Reading nanobody edits against a lysozyme inhibitor domain

The target is a C-type lysozyme inhibitor domain-containing protein from Burkholderiales.

Target sequence: MRSVHAWGGVLALATGLACAQGGKPPKAEKKSQPQEVSLSCEAVYLPARTTWTRLVRIGYDQQRVRTVQIDGVPVYTFNVRDTVILTSTDNERIQIDTAAQTWSSDFRGAATSQGRCERR

Starting nanobody, numbered sequentially rather than by an antibody scheme: AVQLQASGGGFVQPGGSLRLSCAASGFLSSLKSPGWFRQAPGKEREFVSAISLKHGITYYADSVKGRFTISRDNSKNTVYLQMNSLRAEDTATYYCAAATDIGPLLPEFAKYWGQGTQVTVSS

In silico complex, binder last:
């Protein structure tokens, strides 16, 4: 699947492209505006049984996931399967179910985690 | 590279207090979650506390929650562990550690370690 969306094509002098069209485009769009969902996930890591807060920020455009951040860091490789976001950091494979509001992960042979997320 | 210098250990009676310091130097922008582990003789090293530098979120082992407070002073690149209501079972060598990746501070993935500082709680 190709990237379909240059921000600059979003119109403006942005002929410039740096933004949603440099100078702000008309705000009225017939469909939803881009939105962001933040989740705070309380992940319990085994075997140590320690709880860690994992912060997830998900950017949507027209109900499609466009961006994902974990603990404030963008993750650029992710797959979306229905309501589940599958992604990874350097050492951790992560699943986030945005509908069930759950978190799970595998920290490369050292730990696994599961937990629940709350919308912020 | 980052170097961590732990200090502030000592002898204290039960119910007393100590404050540990972990001063960092080097490429500090690489640090994500500094924190503390401890190890008593004959026991495995255990997690004590950590702080997310980006978000300020603090984490504590259950055994120290409510008694210990982790904090940071960004101007001095230093993380502190205030230890109150100390108990004999808090006796251990305390190690400052830090990870460079996001996520939990796990000992297998803590990239930088300071030398230990001894805390002894005894009558």
């Amino acid at each position: 699947m190709r990237s379909v969306h240059a921000w600059g094509g979003v119109l403006a002098l942005a002929t410039g492209l740096a933004c949603a069209q440099g100078g702000k485009p008309p705000k009225a769009e017939k469909k939803s505006q881009p939105q962001e969902v933040s989740l705070s996930c309380e992940a319990v890591y085994l075997p140590a049984r320690t709880t860690w807060t994992r912060l997830v920020r998900i950017g949507y455009d027209q109900q499609r996931v466009r961006t994902v951040q974990i603990d404030g860091v963008p993750v650029y490789t992710f797959n979306v399967r229905d309501t589940v976001i599958l992604t990874s950091t350097d050492n951790e494979r992560i699943q986030i179910d945005t509908a069930a509001q759950t978190w799970s992960s595998d920290f490369r042979g050292a730990a696994t985690s599961q937990g629940r997320c709350e919308r912020r | 590279a980052v170097q961590l210098q732990a200090s502030g250990g000592g002898f204290v009676q039960p119910g007393g207090s100590l404050r540990l310091s972990c001063a960092a130097s080097g490429f500090l922008s690489s640090l994500k979650s500094p924190g503390w582990f401890r190890q008593a003789p004959g026991k495995e090293r255990e997690f004590v506390s950590a702080i997310s530098l980006k978000h300020g979120i603090t984490y504590y082992a259950d055994s120290v929650k409510g008694r210990f407070t982790i904090s940071r002073d960004n101007s001095k690149n230093t993380v502190y562990l205030q230890m109150n209501s100390l108990r004999a079972e808090d006796t251990a060598t305390y190690y400052c550690a830090a990870a460079t990746d996001i996520g939990p501070l796990l000992p297998e993935f803590a990239k930088y370690w300071g030398q230990g500082t001894q805390v002894t709680v005894s009558s």

Every structure and every verdict on binding here comes from a computed prediction of the interface, and none from a measurement.

1. What does Y59R do to the binder's CDR2, where the tyrosine rests against target W52 and T53? Predicted binding is reduced, so the starting design remains the parent, the best design so far and the base for each new edit. The variant cannot be placed on the target with confidence. A flexible, charged arginine is probably a poorer partner for this tryptophan than a flat ring is.

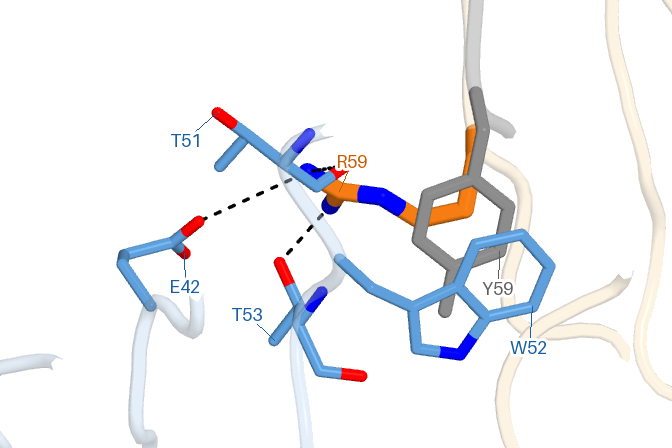
Y59R beside target T51, W52 and T53, with the old side chain gray, the new one orange and the target's residues blue. These views use one predicted model apiece and draw its polar contacts as dashes; the description keeps to bonds found in a majority of the models.

2. In CDR3, binder L106 leans on target F107; what follows from L106G? The modelled interface deteriorates sharply, and no reliable bound arrangement emerges. Glycine has no side chain to cover the phenylalanine and also frees the backbone, so lost packing and a looser loop may both contribute.

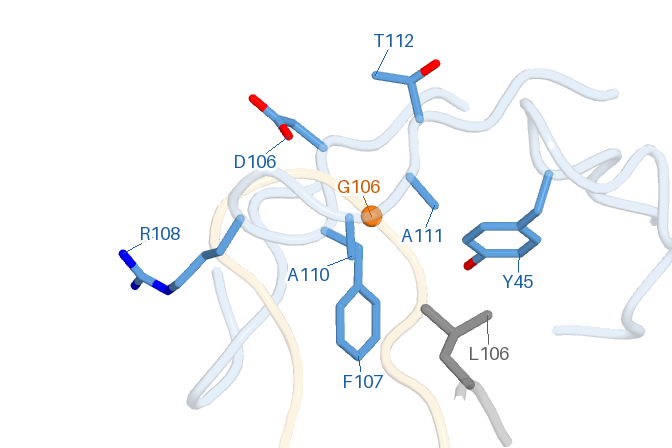
L106G laid onto the parent's pose, near target Y45, F107 and A110.

3. How does L105I fare, exchanging a binder leucine that touches target W52 for its isomer? Predicted binding is greatly reduced, and the binder's placement becomes uncertain. Isoleucine is just as large and similarly hydrophobic but branches closer to the backbone, which suggests that this CDR3 position depends on shape.

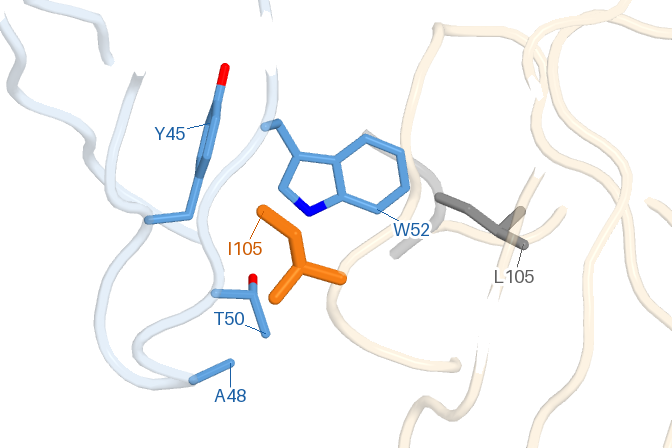
L105I laid onto the parent's pose, near target Y45, T50 and W52.

4. Binder P104 sits among three aromatic target residues, Y45, W52 and F107. What happens with P104D? The modelled interface deteriorates severely, leaving no dependable contacts to inspect. Burying a carboxylate among those rings is likely to be costly, and CDR3 also gives up the backbone restraint that proline supplies.

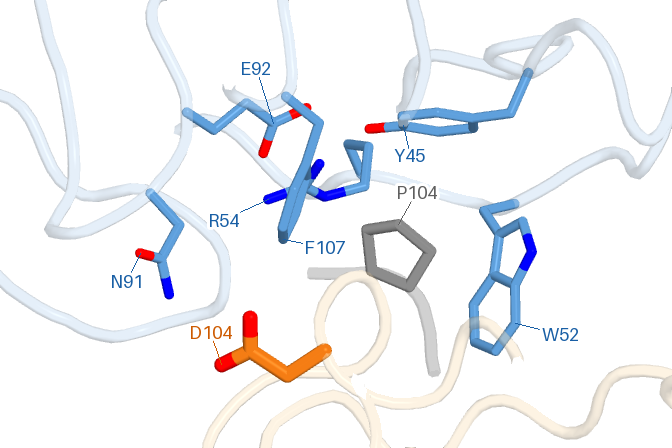
P104D laid onto the parent's pose, among target Y45, W52 and F107.

5. What comes of L28T+H55T, given that binder L28 in CDR1 makes no lasting target contact and binder H55 in CDR2 lies against target L55? Predicted binding is improved, and both edits pass into the new parent. T28 has no lasting contact either, while T55 keeps the one with target L55. Elsewhere, binder K54, D101 and F109 gain packing against target V73, D90 and R108, respectively. The compact threonine at 55 may let the loops settle closer, but the two edits arrive together and neither can claim the gain alone.

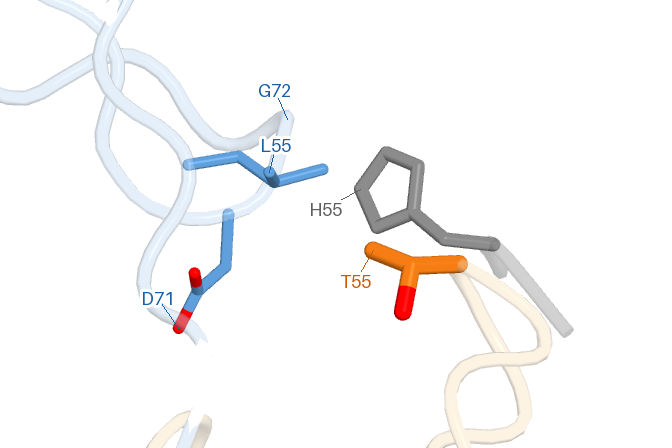
H55T with target L55, D71 and G72.

6. Binder P104 meets target Y45, W52 and F107, and binder L106 shares F107. Where does P104Y+L106V lead? Predicted binding is reduced by a wide margin, with no convincing docked structure. Tyrosine may be too bulky for the proline's place, and valine may fall short of the phenylalanine, though their effects cannot be separated.

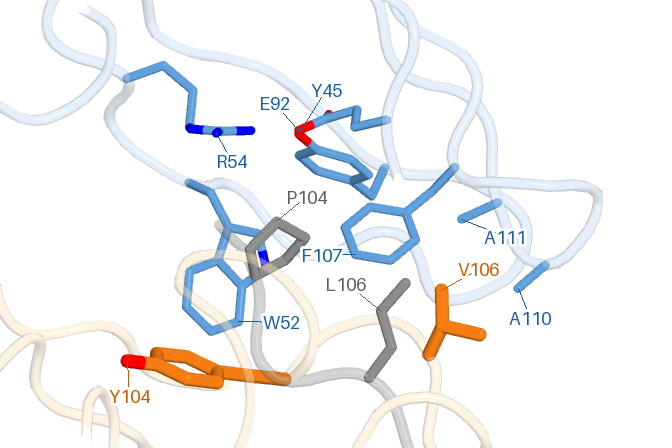
P104Y+L106V laid onto the parent's pose, near target Y45, W52, F107 and A110.

7. What is the effect of T55S, which takes one methyl group from the binder threonine touching target L55? The modelled interface deteriorates, and the parent keeps T55. Serine only grazes the leucine. Since both side chains carry a hydroxyl, the methyl probably supplies useful nonpolar contact.

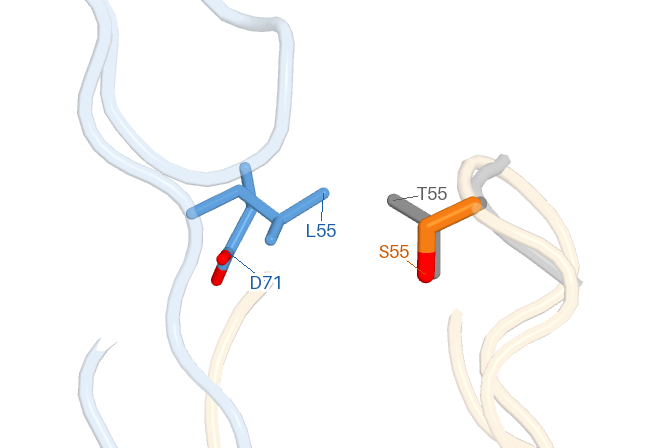
T55S with target L55 and D71.

8. How does the target's cluster of Y45, W52 and F107 respond when P104L replaces the binder proline nestled there? Predicted binding is much reduced, and the binder finds no clear position. Leucine is nonpolar, so hydrophobicity alone seems insufficient. Proline's compact ring, its hold on the backbone, or both are the likelier requirement.

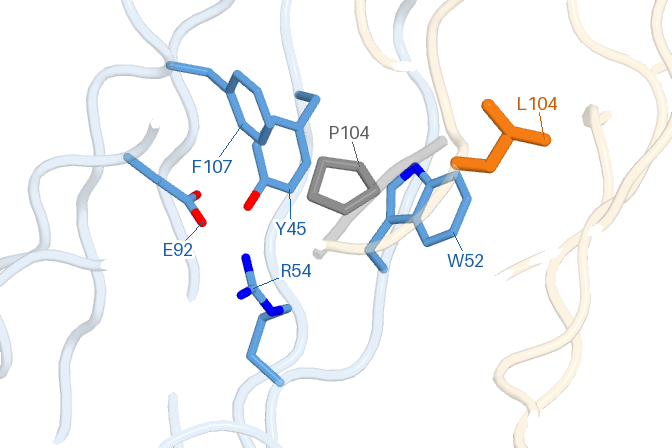
P104L laid onto the parent's pose, among target Y45, W52 and F107.

9. Binder D101 presses against target D90, bringing two negative charges close, while binder L105 touches target W52. What does D101A+L105T bring? A large deterioration of the modelled interface follows, without a trustworthy pose. Alanine removes the like-charge pairing, but threonine is smaller and more polar than leucine and branches near the backbone, as isoleucine does. Trial 3 makes L105T the likelier cause, and the effect of D101A alone stays unknown.

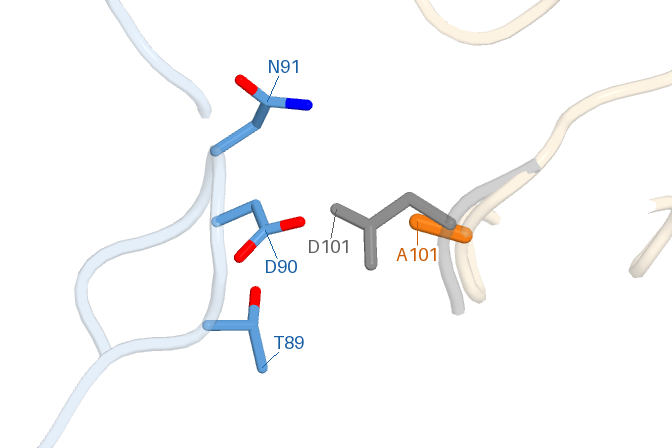
D101A laid onto the parent's pose, near target T89, D90 and N91.

10. In the parent, binder Y59 lies against target W52 and T53 and hydrogen-bonds to the T53 backbone. What does Y59H change? The modelled interface improves, and H59 is carried forward. Histidine keeps the W52 contact and the hydrogen bond, although its packing with T53 goes, as does that of binder K54 with target V73. A smaller polar ring may fit here more comfortably, and arginine offers no ring at all, but the contacts alone do not explain the gain.

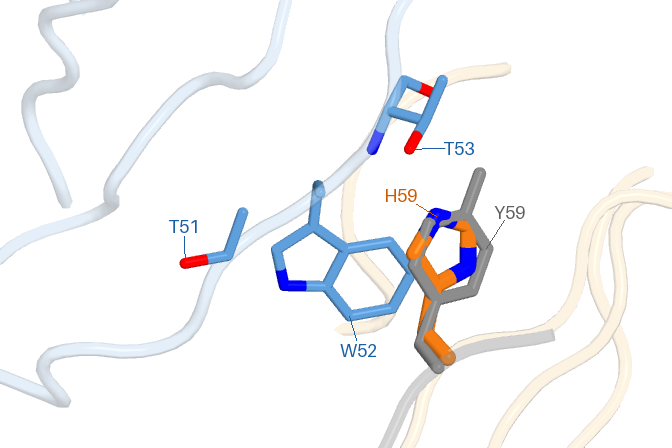
Y59H with target T51, W52 and T53.

11. Binder S33 in CDR1 has no consistent contact with the target; what results from S33V? Predicted binding is improved, and V33 joins the parent. The valine just brushes target W52. It may extend the nonpolar surface around the tryptophan or steady the nearby binder loops, though so light a touch leaves the reason open.

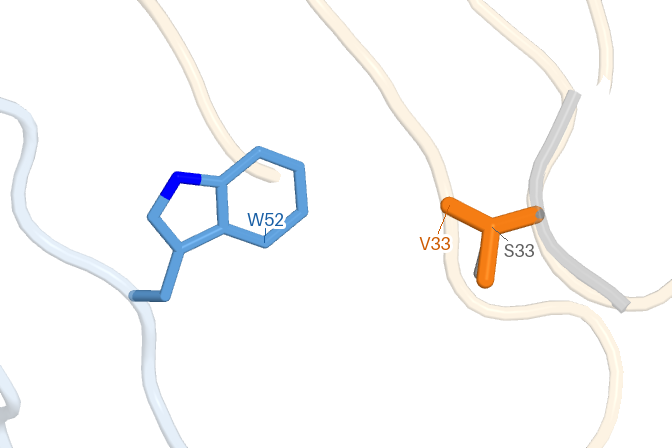
S33V with target W52.

12. What about T55N+P104A, now that binder T55 touches target L55 and D71, and binder P104 still faces target Y45, W52 and F107? The modelled interface deteriorates greatly, and no bound geometry can be trusted. Asparagine lacks the threonine's methyl, and alanine lacks the proline's ring. Earlier trials make both losses plausible causes, but this pair cannot apportion them.

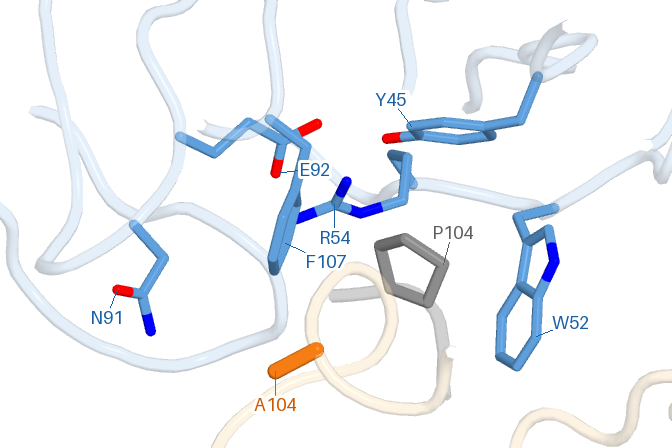
P104A laid onto the parent's pose, among target Y45, W52 and F107.

13. Binder A50 in CDR2 touches target W52. How does the design fare when A50Y puts an aromatic ring there? Predicted binding is sharply reduced, and the complex has no well-defined pose. If a lone methyl already reaches the tryptophan, there is probably no room for a tyrosine.

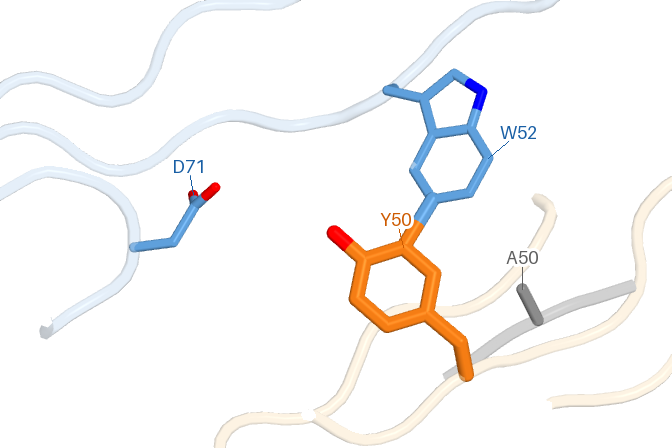
A50Y with target W52 and D71.

14. Binder H59 contacts target W52 and hydrogen-bonds to the T53 backbone, while binder F109 in CDR3 spans target N91, F107, R108 and A110. What does H59I+F109M do? The modelled interface deteriorates steeply. I59 still touches W52 but loses the hydrogen bond, and M109 retains only F107. A polar ring at 59 and a broad ring at 109 may both matter, although neither edit is tested alone.

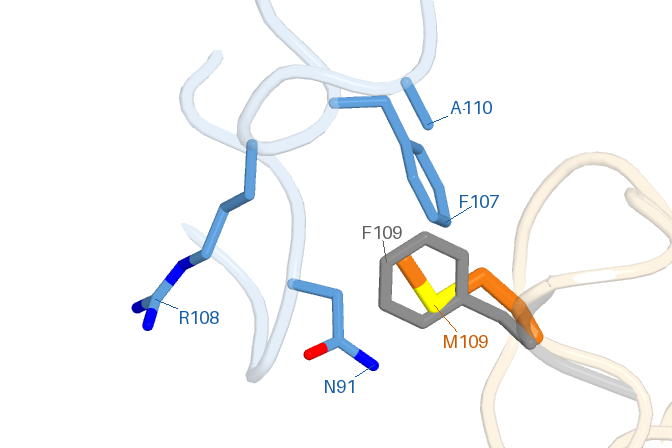
F109M with target N91, F107, R108 and A110.

15. What happens when I102V shortens the binder's CDR3 isoleucine, which lies across target I70, D71, V73 and T89? Predicted binding is essentially unchanged, and the parent keeps I102. Valine loses I70 but holds the rest, while binder K32 and K54 pick up contact with target V73. Those additions may offset the shorter reach.

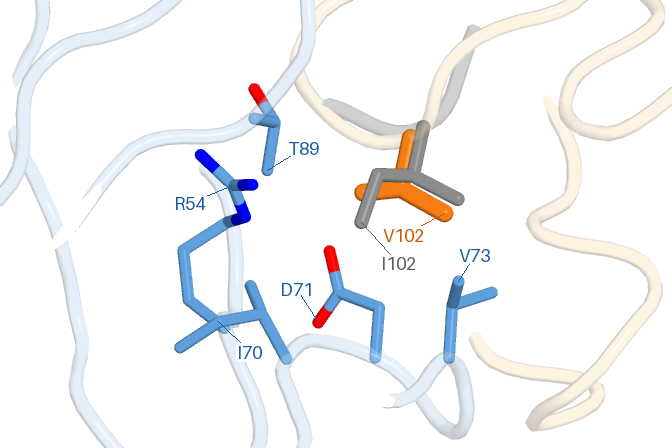
I102V with target I70, D71, V73 and T89.

16. Binder G103 in CDR3 only skims target W52, R54, D71 and E92. What follows when G103D gives it a side chain? Predicted binding is heavily reduced, with no reliable placement on the target. Aspartate could in principle pair with target R54, but it would also approach two acidic residues. Repulsion, crowding or the loss of a backbone bend that glycine permits could each be responsible.

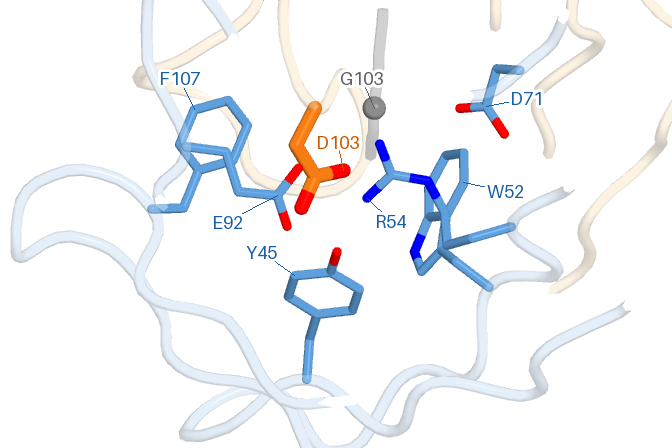
G103D laid onto the parent's pose, near target W52, R54, D71 and E92.

The best design overall is the parent formed in trial 11, carrying L28T+S33V+H55T+Y59H. Its predicted binding is greatly improved over the start, and its interface is modelled with confidence.

Final sequence: AVQLQASGGGFVQPGGSLRLSCAASGFTSSLKVPGWFRQAPGKEREFVSAISLKTGITHYADSVKGRFTISRDNSKNTVYLQMNSLRAEDTATYYCAAATDIGPLLPEFAKYWGQGTQVTVSS

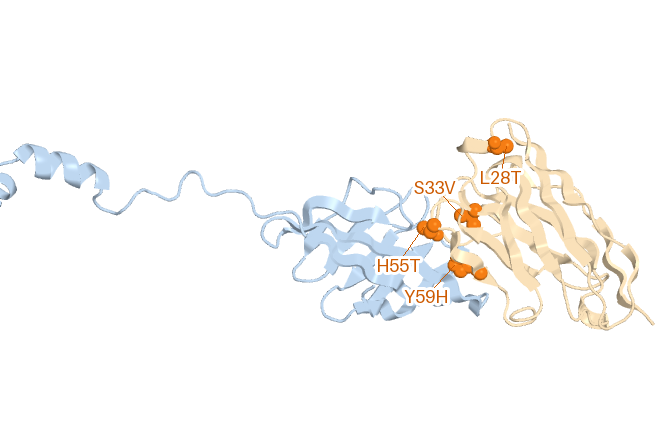
The whole final complex, with the target pale blue, the binder pale orange and the side chains that differ from the start as orange spheres.

The predictions favor a binder that fits closely around target W52 and the neighboring Y45 and F107. Binder F47 in the framework, A50, H59, P104 and L105 surround the tryptophan, while P104, L106 and F109 cover target F107. The preferred side chains are a small one at 50, proline at 104, leucine at 105 and 106, and probably a broad aromatic ring at 109. At 59 they favor a compact ring that can hydrogen-bond to the backbone of target T53, and at 33 valine over serine.

Nearby, binder T55 and the untested I57 cover target L55, with threonine preferred to serine at 55. Binder position 102 takes isoleucine or valine about equally well against target V73 and its neighbors. The changes to avoid, by these predictions, are bulk at 50, arginine at 59, negative charge at 103 or 104, and reshaping of the CDR3 stretch from G103 to L106, where even an isomer of leucine greatly reduces predicted binding.